User: The target is a terminase from Halanaerobium, possibly a single domain of it: MSRKIGRTKDNELIKVYSAAEKYVVDIDSVTIGQFDTPGKAEEVAKVEMLRSYGLDYEQAREIVNSNIIISYNFLSDWKEKTDQKVEVVQKGKKWITKINGAYRGEADTKEDAERTADFILVSKQHPKWTVQQCWDYVDQERGS

The starting design is a 64-residue minibinder: SEGERIARILFRAIREAPDLERAHRLADVFYFIRDIVRRIGDPEAEREFRRLARRIARLLRERR

In silico complex, binder last:
Amino acid sequence: MSRKIGRTKDNELIKVYSAAEKYVVDIDSVTIGQFDTPGKAEEVAKVEMLRSYGLDYEQAREIVNSNIIISYNFLSDWKEKTDQKVEVVQKGKKWITKINGAYRGEADTKEDAERTADFILVSKQHPKWTVQQCWDYVDQERGS
Amino acid sequence: SEGERIARILFRAIREAPDLERAHRLADVFYFIRDIVRRIGDPEAEREFRRLARRIARLLRERR
């Protein structure tokens, strides 16, 4: 029986299962390691998830082994966010971009705050594009 | 506390991100873990995440 741990930035499934007295970590169909305990395999799986988002190994390992995260099974519930709730709200003279309730930026105009939201969504849909490619695409779709 | 330290690790990763796209992806991780901290009810960590969230918003605005 396998246990789903989470998904990488590119939506690849990370799982742990037992085989031949070992605990195996796979990302999609590729085995990345085998370990003697389920705890070590789960640690490695969680670390690789966080590394895919841009943390270095030591940062990821420190987070995963914390008393807060090690006791909470958050990575099994982590899902690639396909439903992005975008809000652009005015606060004084500024326009705030919020995605899923989190502040992502501010701009002097509503249009610039919306452009920021578009950039964030495009960058998530195209994880291998450069920042400039993402901005170019956003500006093309918005009519240059 | 452990939660405060985690918040600082994530903030540092965001500040040191090589480009805006990676900074936003790391912000996703920051806010995900903040939500875990809020479920657990760790007020020291909640305060630190709140403090650093304000700095993240400014940092991301300035890197446009």

Where does it sit?

Expert: All structures and binding effects here are computed from models, not measured. Binder helix 1 lays I6, I9 and L10 against target I63, while its R5 pairs with target E62. Helix 2 runs from target F119 and V131, past the basic R104 and K124, to a hydrophobic patch around target W78, F74 and I68. Helix 3 reaches target strand residues Y103 and E106. Each mutant is made from, and compared with, the best binder so far, the template.

User: Does E2->Q + I6->W + A13->F make a better or a worse binder?

Expert: A far worse one, by prediction. In the template's helix 1, E2 rests on target S66 and N67, I6 on target I63, and A13 grazes target L55 and Q59. The mutant cannot be placed reliably. Its bulky aromatics may crowd this face, but no mutation can be singled out.

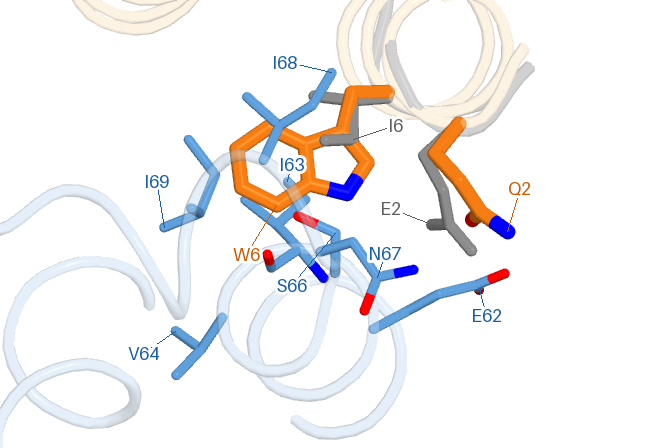
I6->W and E2->Q overlaid on the template's pose near target I63, S66 and N67, with old side chains gray, new ones orange and target residues blue. Only one of the repeated predictions is pictured each time, with dashes for its possible hydrogen bonds; the text goes by what most predictions agree on, which may be fewer bonds.

User: How does predicted affinity change with L10->G + H24->F?

Expert: It falls. Glycine gives up L10's contact with target L55 and I63 and may loosen helix 1. In helix 2, H24 lies against target F119 and I120, whereas F24 only brushes target Y103. The binder shifts, bringing its F30 onto target L55 and I63.

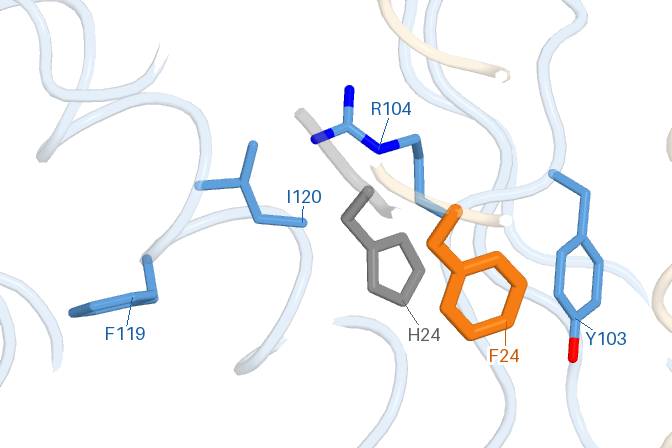
H24->F with target Y103, R104, F119 and I120.

User: Does F32->Y + I40->V cost any binding?

Expert: No, predicted binding holds. On helix 2, Y32 keeps the ring contacts with target F74 and W78, adds L75 and hydrogen-bonds to the F74 backbone. The shorter V40 trades target I68 for Y72. With no net gain, the template stays.

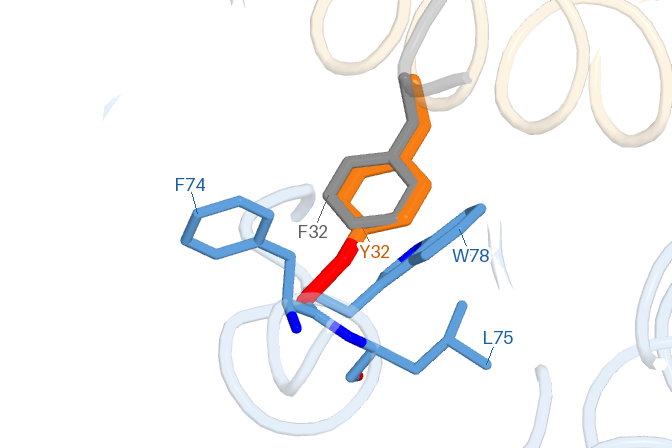
F32->Y with target F74, L75 and W78.

User: Would L10->F count as affinity-maturing?

Expert: No, it sharply erodes predicted affinity. Binder L10 nestles against target L55 and I63, and with phenylalanine no dependable pose emerges. The larger, rigid ring is probably an awkward fit.

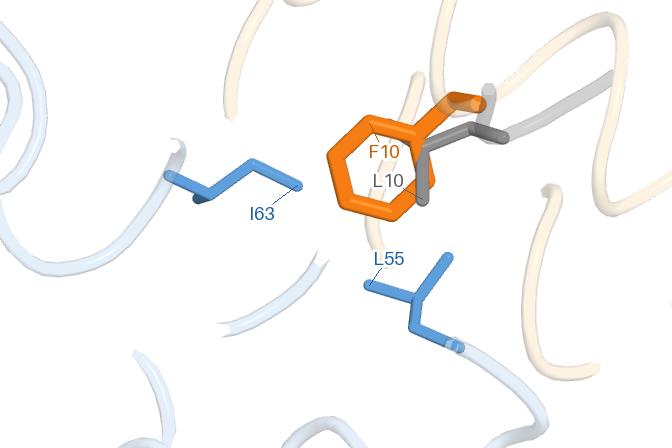
L10->F with target L55 and I63.

User: Is R39->V enhancing, neutral or detrimental?

Expert: Detrimental, in the model. R39, late in helix 2, hydrogen-bonds to target Y72, while the short, nonpolar valine finds no lasting partner. Binder I36 also leaves target I69, and binder R61 loses its salt bridge to target E106, so the cost may be spread out.

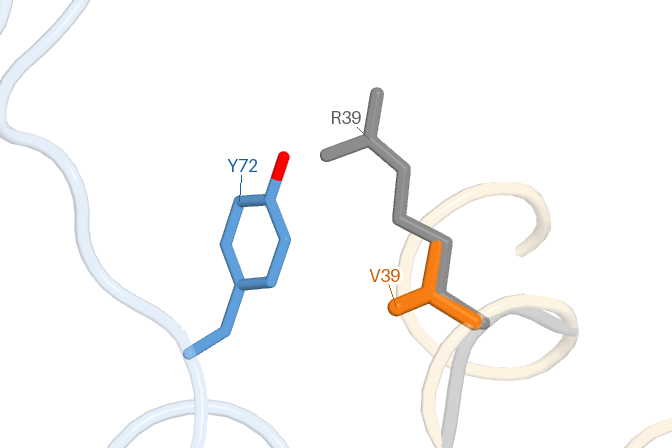
R39->V near target Y72, with the old binder overlaid on the new pose.

User: Does the E21->L + R25->K mutant bind less well than the template?

Expert: Yes, it is predicted to bind far less well. On helix 2, E21 skims target F119, S123 and V131, while R25 touches target K9 and K124 and hydrogen-bonds to the S123 backbone. The mutant has no trustworthy pose. Since lysine preserves the positive charge, losing the acid is a plausible but unproven cause.

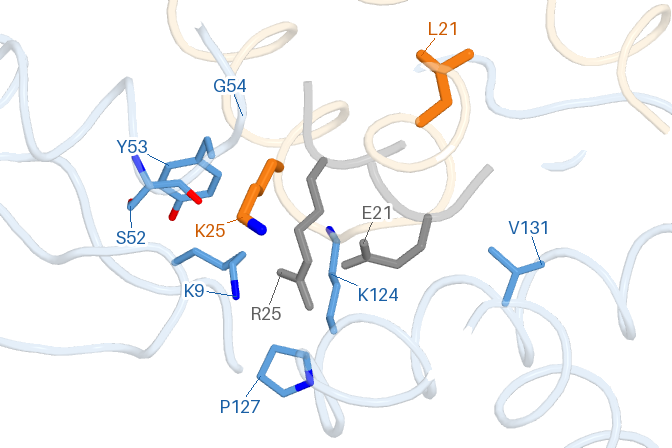
R25->K and E21->L overlaid on the template's pose near target K9, K124, P127 and V131.

User: Is the binder better or worse with R25->H?

Expert: Neither; the predictions are comparable. H25 keeps target K9 but lets go of K124 and the S123 backbone. Arginine's reach appears dispensable here, though the template is unchanged.

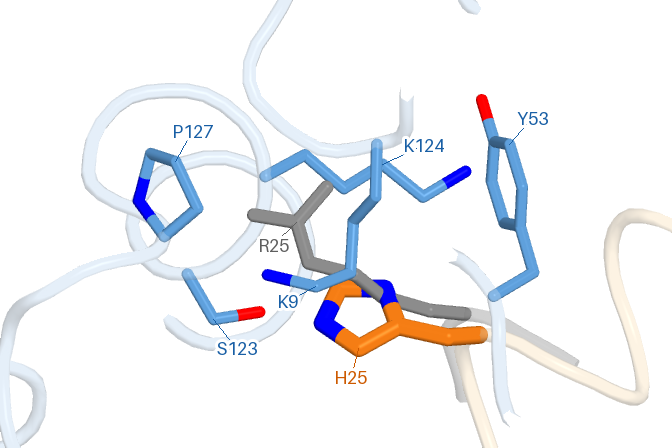
R25->H with target K9, S123 and K124.

User: What happens to predicted affinity with A13->V + I36->H?

Expert: It drops. V13 meets target L55 more fully than alanine does. On helix 2, I36 lies against target I69 and Y72; histidine keeps Y72 but moves to I68, hydrogen-bonding to its backbone. Binder F32 loses target F74, so a polar ring may unsettle this hydrophobic patch.

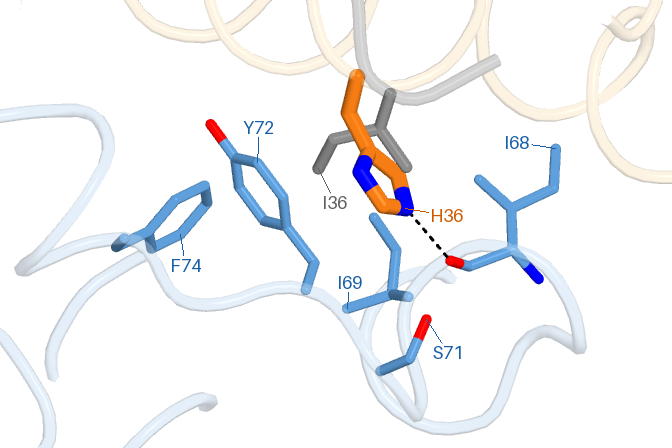
I36->H with target I68, I69, Y72 and F74.

User: Is any binding lost with R22->T + R25->N?

Expert: No, predicted binding improves, and this becomes the template. R22 in helix 2 has no stable partner, whereas T22 grazes target Y53 and G54. N25 retains only target K9, and binder I6 gains target I68. Shedding positive charge near target lysines may help, but R25->H brings no gain, so the cause is unclear.

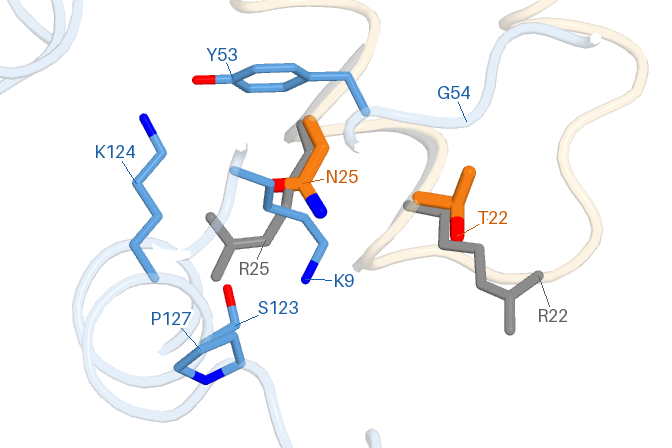
R25->N and R22->T with target K9, Y53, G54 and K124.

User: Does E2->K + R5->M + I6->F mature affinity?

Expert: No, it erodes modelled affinity. K2 forfeits glutamate's hydrogen bonding to target N67, and M5 loses the salt bridge to target E62. F6 keeps isoleucine's partners, target I63, S66 and I68, so the polar losses look the likelier cause.

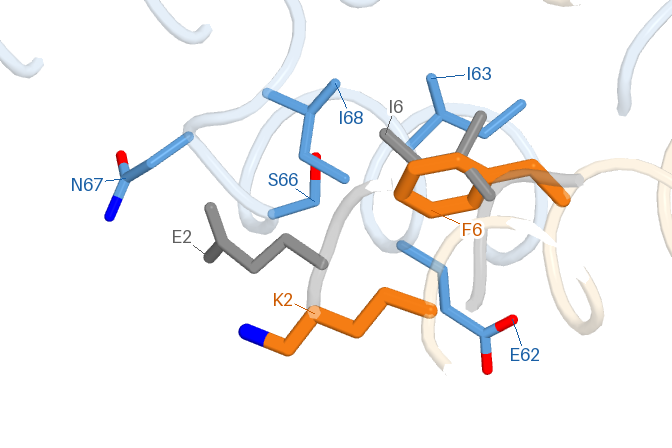
I6->F and E2->K with target I63, S66, N67 and I68.

User: How would you classify G3->A + E21->I + R39->Q?

Expert: As strongly detrimental to predicted affinity. In the template, G3 lightly touches target I68, E21 borders target S123, P127 and V131, and R39 hydrogen-bonds to target Y72. The mutant has no credible placement. A hydrophobic residue at 21 again accompanies a large loss, though not in isolation.

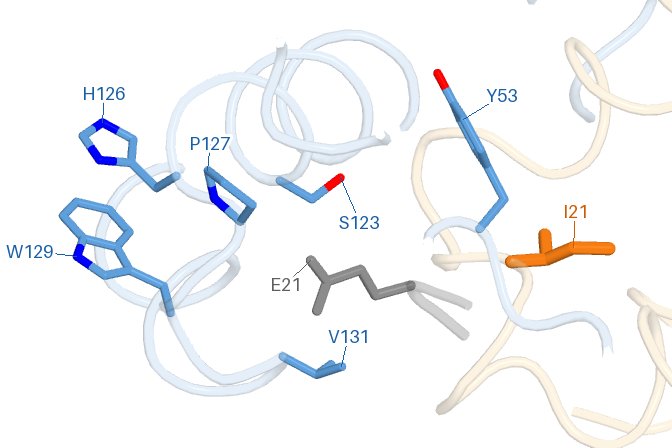
E21->I overlaid on the template's pose near target S123, P127 and V131.

User: Does L26->V + I40->L bind less well than the template?

Expert: No, about as well, by prediction. On helix 2, the smaller V26 keeps target G54 and L55 but loses Y53, while L40 preserves the contact with target I68. These aliphatic swaps seem tolerated but are not kept.

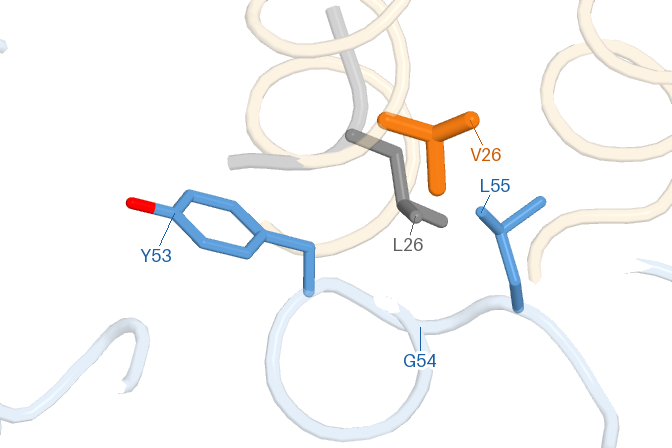
L26->V with target Y53, G54 and L55.

User: Does Y31->D give a better or a worse binder?

Expert: A better one in the model, and the new template. Y31 on helix 2 leans on target A102 and R104 and hydrogen-bonds to the Y103 backbone. Aspartate keeps A102 and forms a salt bridge with R104, suggesting that complementary charge outweighs aromatic bulk here. Binder R64 also no longer sits near the like-charged target R115.

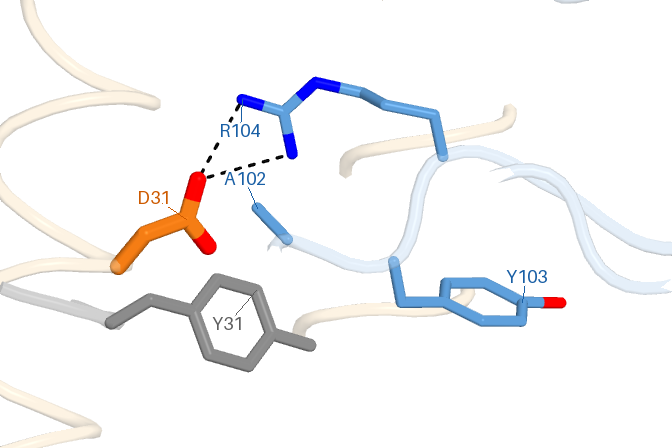
Y31->D with target A102, Y103 and R104.

User: Describe the change in predicted affinity from A27->Q + R34->S + L60->I.

Expert: It rises, and all three enter the template. Where A27 scarcely reaches target R104, the longer Q27 lies along it and hydrogen-bonds to it. On helix 3, I60 gives up leucine's contact with that arginine. Position 34 has no persistent contact either way. Q27 is a plausible contributor, but is not tested alone.

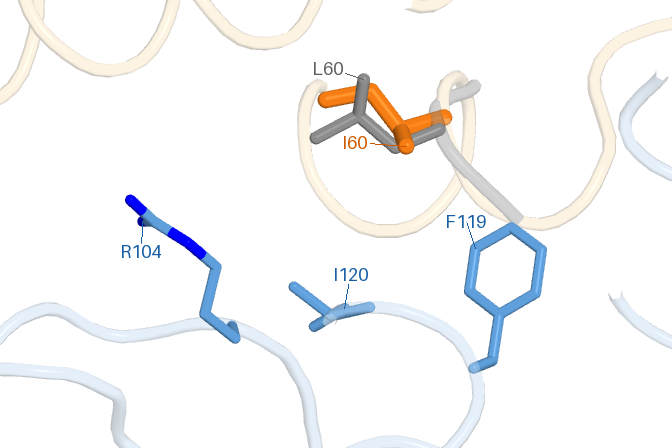
L60->I with target R104, F119 and I120.

User: Does I40->L alone cost anything?

Expert: No, computed binding holds. Leucine covers target I68 as isoleucine does, consistent with their similar size and chemistry. The template keeps I40.

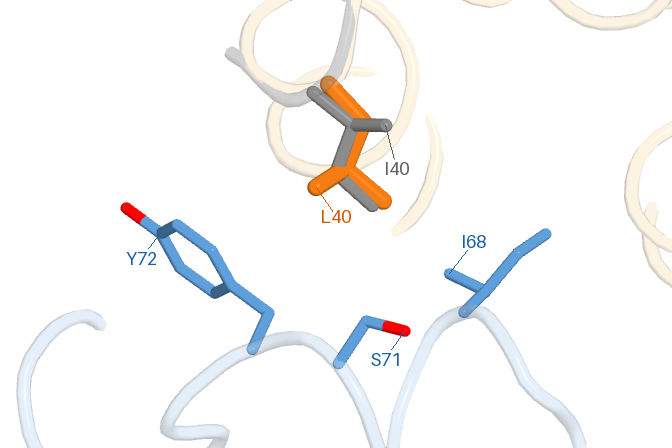
I40->L with target I68, S71 and Y72.

User: Is E21->D + I40->F an affinity-maturing change?

Expert: No, predicted affinity stays flat, and neither mutation is kept. D21 preserves both the negative charge and the contact with target P127, and F40 still meets target I68. Position 40 seems to accept varied hydrophobic shapes.

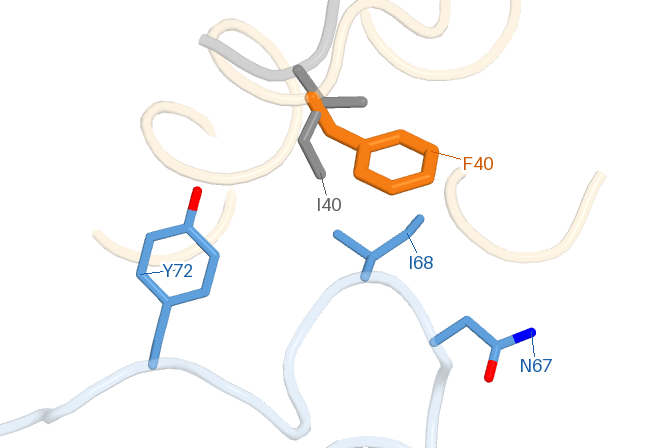
I40->F with target N67, I68 and Y72.

User: Is A13->G + A53->L + R61->Y enhancing, neutral or detrimental?

Expert: It is predicted to be detrimental. G13 grazes the same residues as alanine but may weaken helix 1. On helix 3, L53 engages target Y103 more fully, while Y61 abandons target F119 and W135 for R104 and I120. Binder Q27 loses its hydrogen bond to target R104, so tyrosine may disturb that network.

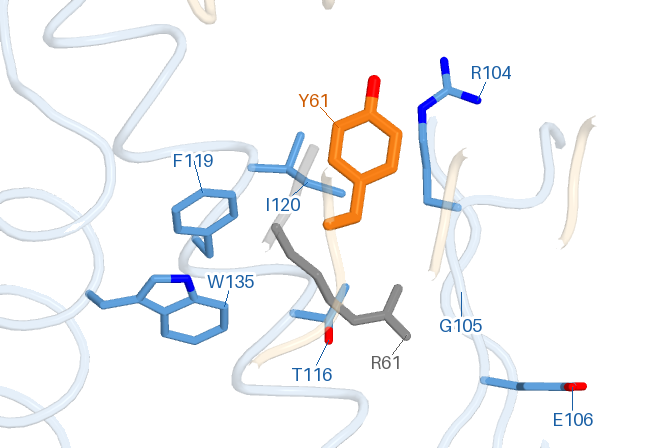
R61->Y with target R104, F119, I120 and W135.

User: Does L26->G + F32->L bind less well than the template?

Expert: Yes, predicted binding is far weaker. L26 normally covers target Y53, G54 and L55, and F32 covers target F74, L75 and W78. Shrinking both leaves no reliable pose, probably because too much hydrophobic surface disappears.

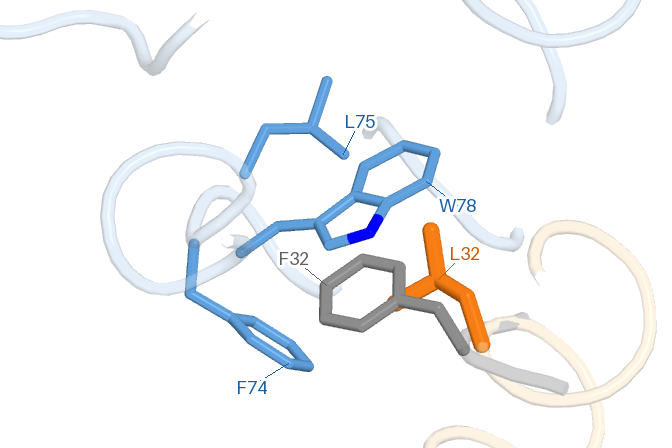
F32->L overlaid on the template's pose near target F74, L75 and W78.

User: Is the binder better or worse with I6->Q + L10->F?

Expert: Worse, as modelled. Q6 keeps target I63 and S66, adding a hydrogen bond to S66, and F10 retains target L55 and I63. The contacts do not explain the decline, though it agrees with the earlier loss from L10->F alone.

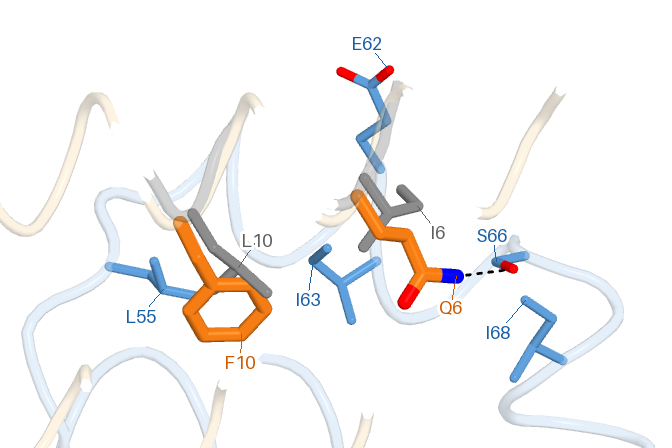
I6->Q and L10->F with target L55, I63 and S66.

User: Which design is best overall?

Expert: The one carrying R22->T + R25->N + A27->Q + Y31->D + R34->S + L60->I, predicted to be far better than the start, with a confidently modelled interface: SEGERIARILFRAIREAPDLETAHNLQDVFDFISDIVRRIGDPEAEREFRRLARRIARLIRERR

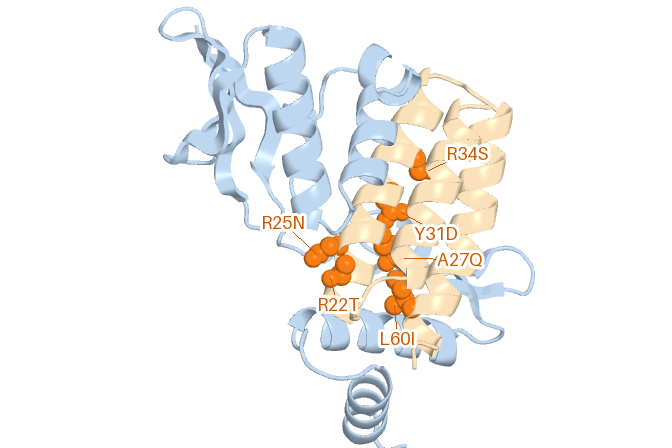
The final complex, with the target pale blue, the binder pale orange and side chains that differ from the start as orange spheres.

User: What does this target want from a binder?

Expert: The predictions favor aliphatic residues at binder positions 6, 10 and 26 against target I63 and L55, an aromatic at 32 against target F74 and W78, and hydrophobic residues at 36 and 40 near target I68, with 40 the most forgiving. Around target R104 they favor acids at 28 and 31 and probably glutamine at 27. They also favor retaining binder R39 and probably E2, R5, R61 and an acid at 21, while arginine at 25 appears unnecessary.

They disfavor phenylalanine at 10 and valine at 39. Less certainly, because the evidence comes from combined mutations, they disfavor glycine at hydrophobic anchors, bulky aromatics along helix 1, histidine at 36 and hydrophobic residues at 21.